# Binding an exposed strand on UPF0336 protein C1706_04730

An exposed β-strand offers backbone groups that need hydrogen-bond partners, while the helices beside it present largely nonpolar side chains. How can one small protein satisfy both? That is the problem facing a 73-residue minibinder on UPF0336 protein C1706_04730, from Actinomycetes.

Target sequence: MSLSDAHVGRTYPATRPYLVSREKIAEFARALGDDNPAYAGDRPQAPPTFAAVLAAQAWDALFSDPELDMKLAQTIHGDQRFAWRRPLRAGDEVVARLTIDKVRSRGASAFVTVSVALSTSAGESLVTATSTLLHTWPEVTA

Starting binder: MEFYLLKKEKSKNEIIQEVKFKGKKIIFIVRLLEKEGIILLKIEIRPKSLEELKGLNAKETIDIINVLNINFN

The predicted pose of the binder on its target:
Amino acid sequence: MSLSDAHVGRTYPATRPYLVSREKIAEFARALGDDNPAYAGDRPQAPPTFAAVLAAQAWDALFSDPELDMKLAQTIHGDQRFAWRRPLRAGDEVVARLTIDKVRSRGASAFVTVSVALSTSAGESLVTATSTLLHTWPEVTA
Amino acid sequence: MEFYLLKKEKSKNEIIQEVKFKGKKIIFIVRLLEKEGIILLKIEIRPKSLEELKGLNAKETIDIINVLNINFN
């Protein structure tokens, strides 16, 4: 009982809505050292990589699914892709839904491709964040 | 989060950044594409080796991605 290609297509419930705030956008922009005026004002845009924060929160569904037997401590990041419909903006209430797109097993390891669909709580599609993760199950030792 | 930028190379559609994090060298190859009105940001992470990256986890790597400067202009 562990992650396998039988789990491909599994889609998890949406995360709790996250309100994108001006204050968090400003904090994130300061951390980037990016003073782009798009990140300030009444309804600023979030920087592109802000979506990675929300997408990574959706990964918790993988680590909470007992059928997968996945642990974050044994999981490394291979590839990341973002496909934008529009930027996130202050005032967006964002939910994230994770789907297992692909699983490839190799011995005690698996490559898993997941996509996280970020949308507003009203259903507007914002961005899809697709990740390749590599997980290893520890060997049983004597 | 504490990491060190070792090297950054920028070309027309590609930024390659080497960082040192927890004693390991990680290479981020960032590409920006536009296809049919959709902006695609692709980030390849190297090495793809559990042994070489032992002791790191995927949330640490995505946290580095969050703060990489990926301005193509």

The binder's fourth strand pairs with the target from Gly78 to Trp84, and its helix lies against target Ala52, Ala56, Trp59 and His77. Each trial makes swaps in the parent sequence, meaning the best design so far. All structures and binding effects here are predicted, not measured.

## K48Q

Binder loop residue Lys48 touches target Gly78 and forms a salt bridge with Asp79. How does K48Q fare against the parent sequence?

It is predicted to fare worse. Gln48 finds no lasting partner, and binder Ile45 loses its backbone hydrogen bond to target Gly78. The lysine's contacts probably steady this end of the strand.

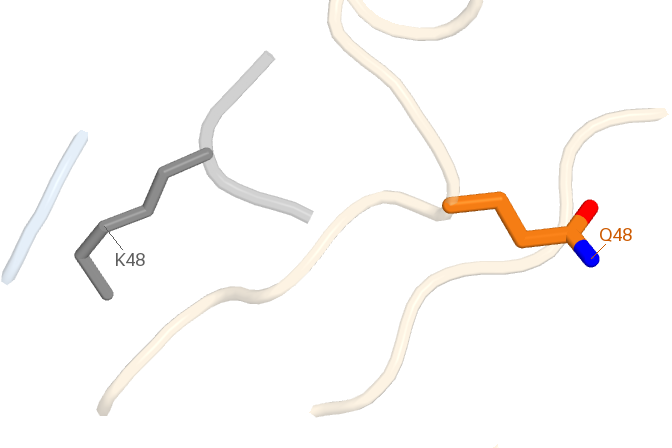
K48Q, with the old binder overlaid on the new pose: old side chains are gray, new ones orange, and target residues (none close enough here) blue. Throughout, dashed lines are the polar contacts of just the one model drawn; the text counts only contacts that most of the models share.

## L50K/N66K

Binder Leu50, in a loop, rests on target Ile76, Leu134 and Thr136; helix residue Asn66 touches target Phe28 and bonds through its backbone to Thr49. Does L50K/N66K impair binding?

No, predicted binding is about the same, and the parent sequence stays. Lys50 gives up the leucine's contacts, while Lys66 adds target Ala52 and Val53. Loss and gain may cancel.

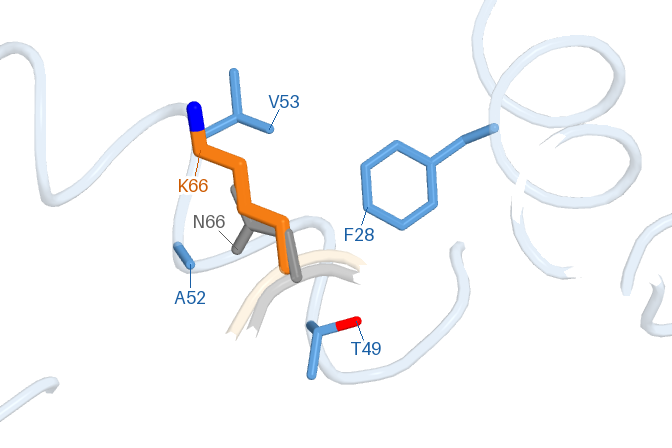
N66K with target Phe28, Thr49, Ala52 and Val53.

## K48E

What does K48E, reversing the charge that pairs with target Asp79, do to affinity?

It lowers predicted affinity. Glu48 makes no steady contact, and binder Ile45 loses its bond to target Gly78 and its contact with His77. Repulsion from target Asp79 plausibly contributes.

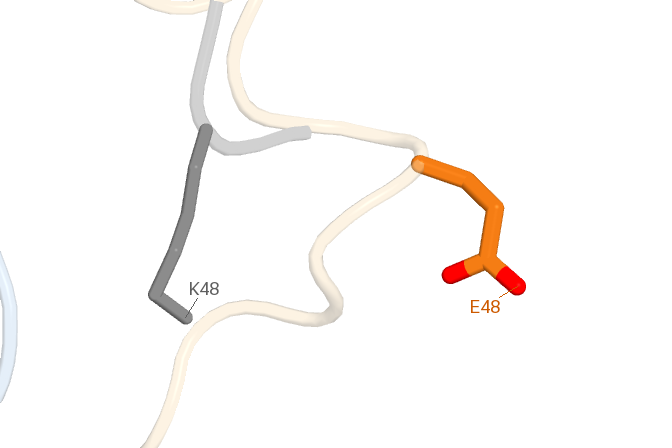
K48E, with the old binder overlaid on the new pose.

## N57K

Binder Asn57, just before the helix, touches target Leu72. How does binding shift, if at all, with N57K?

It shifts sharply downward in the prediction, leaving no reliable bound arrangement. Asparagine often caps the start of a helix, a job lysine may do poorly here.

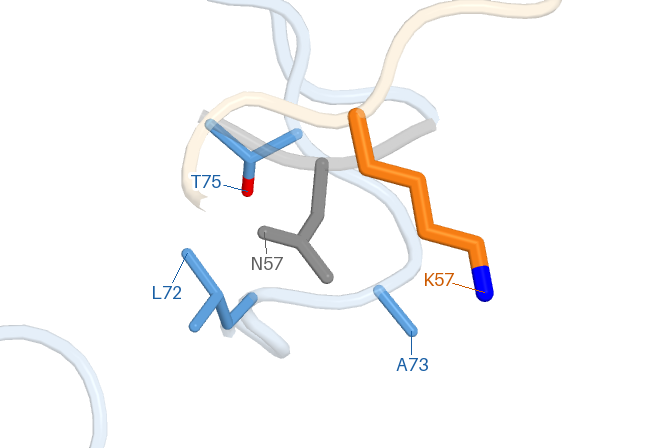
N57K with target Leu72, Ala73 and Thr75.

## L40I/N66E

Binder strand residue Leu40 touches target Ala83, and binder Asn66 meets target Phe28 and Thr49. If the budget covers only improvements, does L40I/N66E qualify?

It qualifies: predicted binding rises, and both swaps enter the parent sequence. Ile40 adds target Arg81, while Glu66 keeps the backbone bond and trades target Phe28 for Ala52 and Val53. Isoleucine suits strands and glutamate suits helices, so either could be responsible.

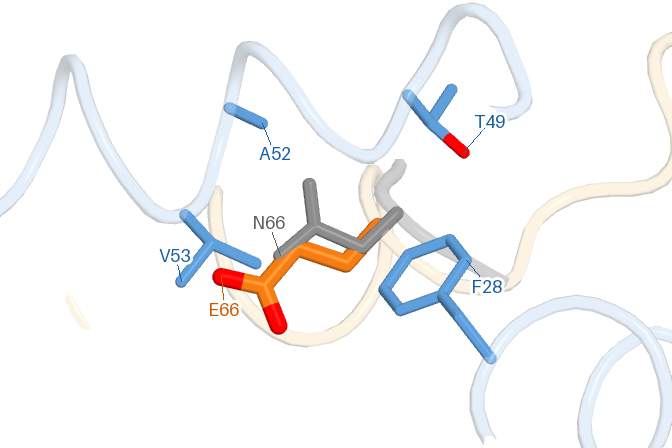
N66E with target Phe28, Thr49, Ala52 and Val53.

## L56I

Binder loop residue Leu56 only grazes target Thr75 and Ile76. How does L56I fare?

It fares better in the model and is carried forward. Ile56 remains just as peripheral, so its contacts do not explain the gain.

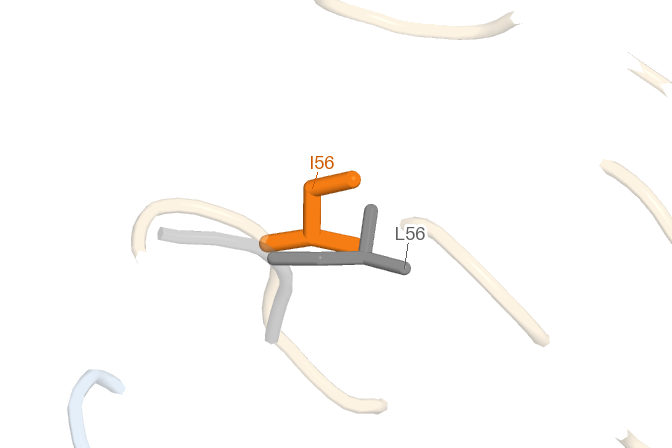
L56I, with no target residue near enough to draw.

## I62L

Binder helix residue Ile62 nestles among target Ala52, Ala56, Trp59 and His77. Does I62L impair binding?

No, modelled binding is left intact, though the swap is not adopted. Leu62 meets the same residues, suggesting that this patch accepts either nonpolar shape.

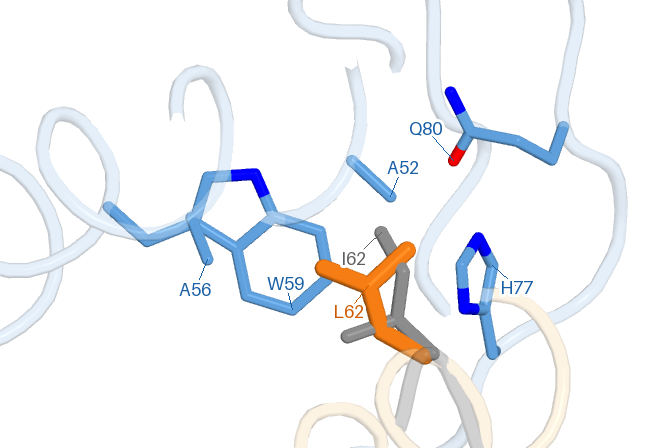
I62L with target Ala52, Ala56, Trp59, His77 and Gln80.

## I65N

Binder Ile65, in the helix, leans on target Gln80. What does I65N do to affinity?

It lowers computed affinity greatly, and the binder cannot be placed with confidence. A polar amide probably cannot replace nonpolar bulk where the helix meets the target strand.

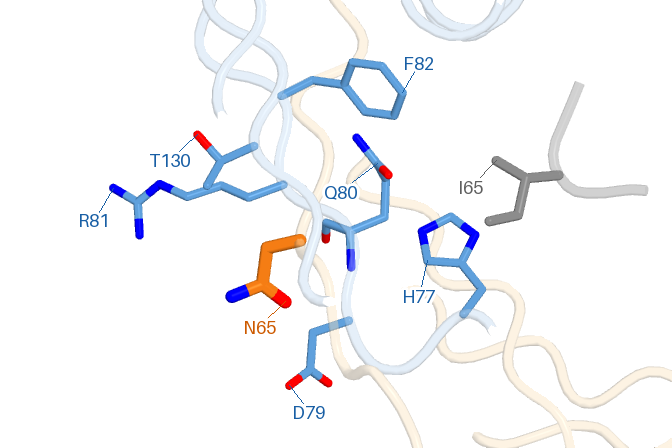
I65N overlaid on the earlier pose, with target His77, Asp79, Gln80, Arg81, Phe82 and Thr130.

## L41K/K59G

Binder strand residue Leu41 pairs backbones with target Phe82 and touches both it and Trp84; helix residue Lys59 contacts target Ala56 and Leu72. How does binding shift with L41K/K59G?

Predicted binding falls steeply, with no dependable complex. A charge against aromatic rings or a flexible glycine in the helix could each be the cause.

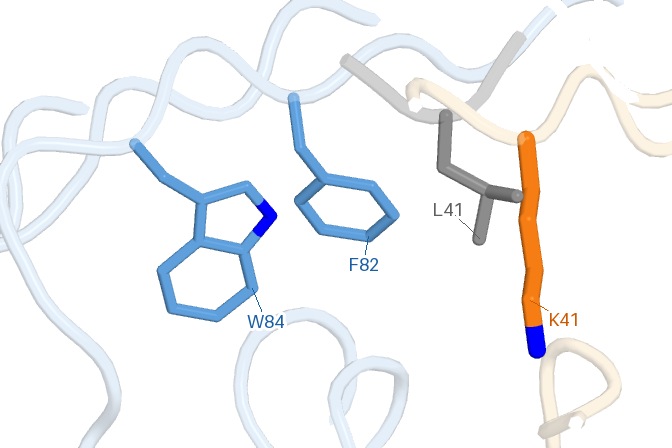
L41K with target Phe82 and Trp84.

## K48E/E66H

Binder Lys48 engages target Gly78 and Asp79, while binder Glu66 here meets target Phe28, Thr49, Ala52 and Val53. Does K48E/E66H qualify as an improvement?

It doesn't; expected binding goes down. His66 gains target Phe50 and another hydrogen bond to Thr49, but Glu48 disengages and binder Ile45 loses its backbone bond. The resemblance to K48E alone points to that swap.

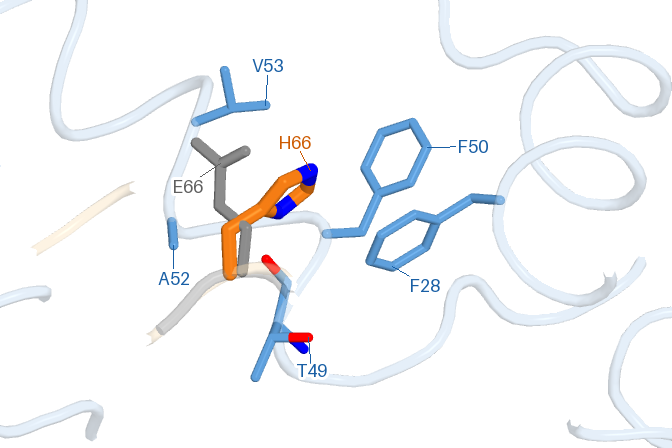
E66H with target Phe28, Thr49, Phe50, Ala52 and Val53.

## I65Q/E66Y

Binder Ile65 touches target Gln80, and its neighbor Glu66 faces the target's helices. How does I65Q/E66Y fare?

It is predicted to fare far worse, with no trustworthy placement. Another amide at position 65 echoes I65N, although the bulky tyrosine may also contribute.

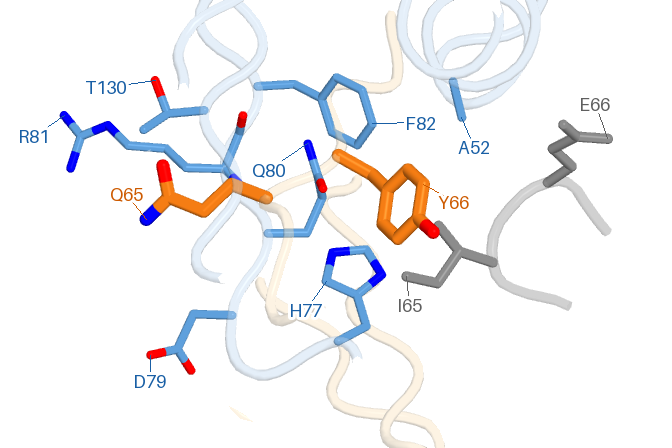
I65Q/E66Y overlaid on the earlier pose, with target Ala52, His77, Asp79, Gln80, Arg81, Phe82 and Thr130.

## E66A

The side chain of binder Glu66 lies against target Phe28, Ala52 and Val53. Does E66A impair binding?

No, predicted binding holds, and the parent sequence keeps Glu66. Alanine sheds those contacts but retains the backbone bond to target Thr49, suggesting that the long side chain is dispensable.

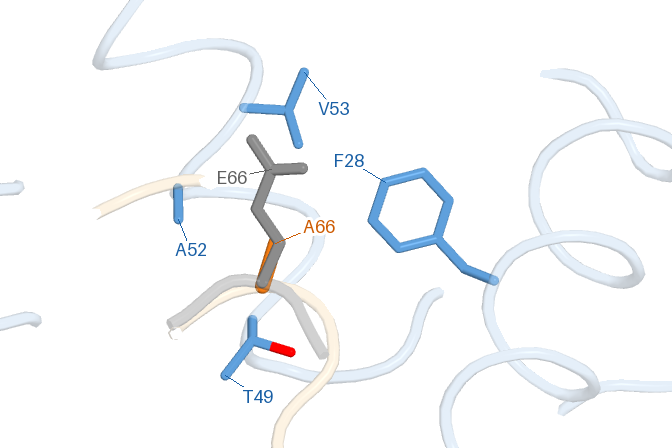
E66A with target Phe28, Thr49, Ala52 and Val53.

## Q17F

Binder Gln17, on the second strand, has no persistent target contact. What does Q17F do to affinity?

It raises predicted affinity and joins the parent sequence. Phe17 also stays off the target, while binder Ile43 and Ile62 gain contact with target Gln80. An effect on the binder's own fold is possible, but the contacts do not establish it.

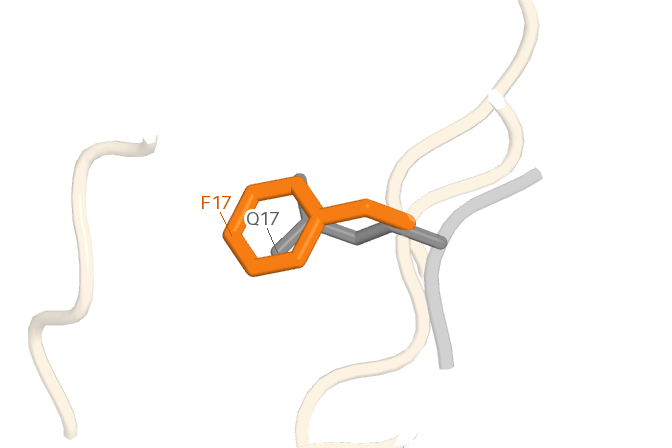
Q17F, with no target residue near enough to draw.

## E66A alongside Phe17

Binder Glu66 now rests on target Ala52 and Val53. Does binding shift with E66A in this background?

It doesn't shift appreciably in the model, so Glu66 stays. Again only the backbone bond to target Thr49 remains, and it appears sufficient.

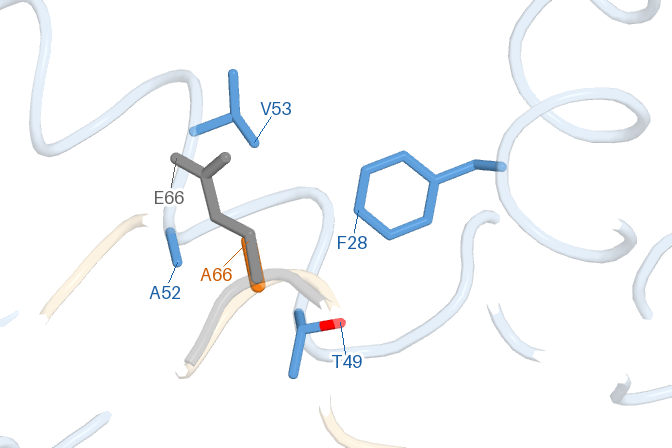
E66A with target Phe28, Thr49, Ala52 and Val53.

## I39L/I40V

On the binder's pairing strand, Ile39 bonds to the backbone of target Trp84, and Ile40 touches target Arg81 and Ala83. Does I39L/I40V merit a budget reserved for gains?

It doesn't; predicted binding is flat, and neither swap is kept. Both replacements preserve those contacts, as might be expected of similar nonpolar side chains.

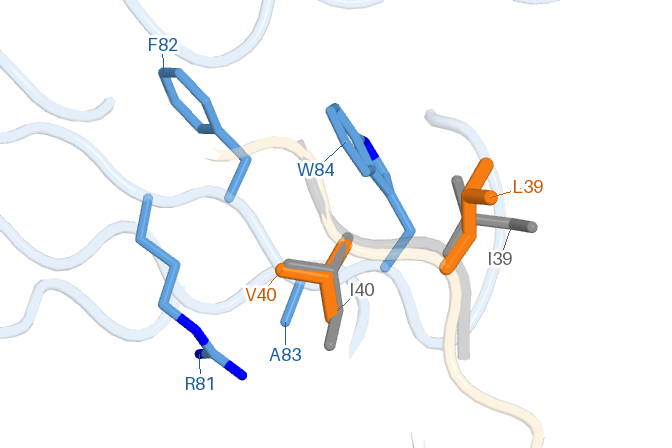
I39L/I40V with target Arg81, Phe82, Ala83 and Trp84.

## Y4E/K48M/I62L/V67S

Binder Tyr4, on the first strand, has no steady target contact, and Lys48 holds target Gly78 and Asp79. In the binder's helix, Ile62 fills the patch around target Trp59, and Val67 brushes target Leu32. How does Y4E/K48M/I62L/V67S fare?

It is predicted to fare better, and all four swaps are kept. Met48 lies against target Gly78 and Phe111, while binder Arg46 takes over the salt bridge to target Asp79. Leu62 loses target Gln80, which binder Ile65 regains; Glu4 and Ser67 remain peripheral. The replacement contacts may explain why losing lysine is tolerated here, but no single swap can be credited.

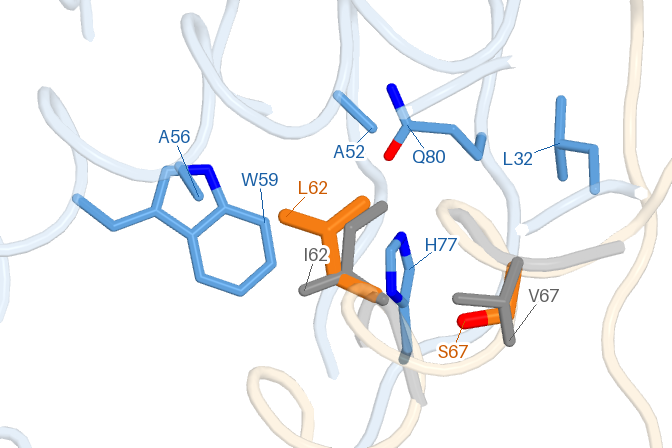
I62L/V67S with target Leu32, Ala52, Ala56, Trp59, His77 and Gln80.

## I43Q

Binder strand residue Ile43 pairs backbones with target Gln80 and also rests against it. Does I43Q impair binding?

Yes, predicted binding is severely impaired. Gln43 adds a hydrogen bond to target Gln80, but binder Thr61 and Leu62 lose target His77, and Leu62 also loses target Ala52. The isoleucine probably supports the helix in a way that a polar bond cannot.

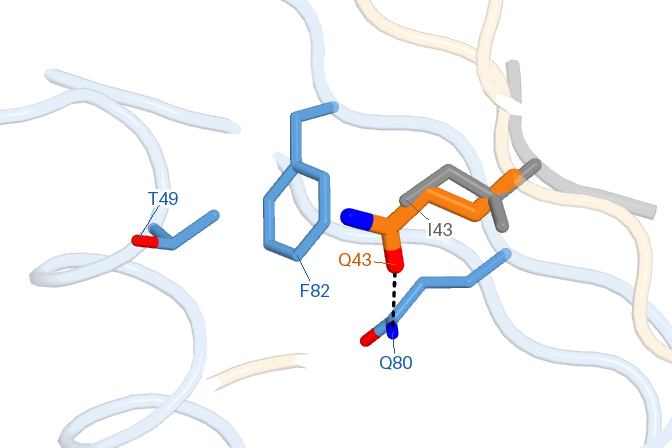
I43Q with target Thr49, Gln80 and Phe82.

## What does this target want from a binder?

The best design carries Y4E/Q17F/L40I/K48M/L56I/I62L/N66E/V67S. It is predicted to bind far better than the start, with a confidently modelled interface.

Final binder: MEFELLKKEKSKNEIIFEVKFKGKKIIFIVRLLEKEGIIILKIEIRPMSLEELKGINAKETLDIIESLNINFN

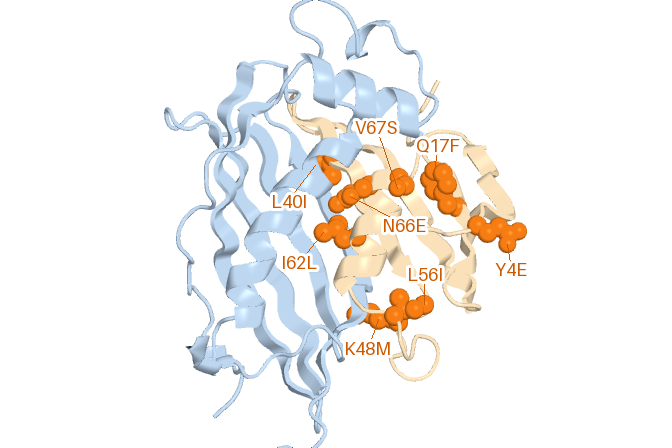
The final complex, with the target pale blue, the binder pale orange and side chains that differ from the start as orange spheres.

The predictions favor a strand whose positions 39, 41, 43 and 45 pair with target Trp84, Phe82, Gln80 and Gly78 and carry nonpolar side chains, notably Ile43. In the binder's helix, they favor isoleucine or leucine at 62 and isoleucine at 65, with Asn57 leading in. Binder Ala58, never varied, sits against target Trp59 and Thr75 through His77. Position 66 bonds to target Thr49 through its backbone and accepts glutamate or alanine.

Near target Gly78 and Asp79, the favored designs keep both packing and a positive partner, through either binder Lys48 or Met48 with Arg46. Binder Phe17 and Ile56 also help predicted binding despite little or no target contact. The predictions argue against glutamine or glutamate at 48, lysine at 57, polar amides at 43 or 65, and the L41K/K59G combination.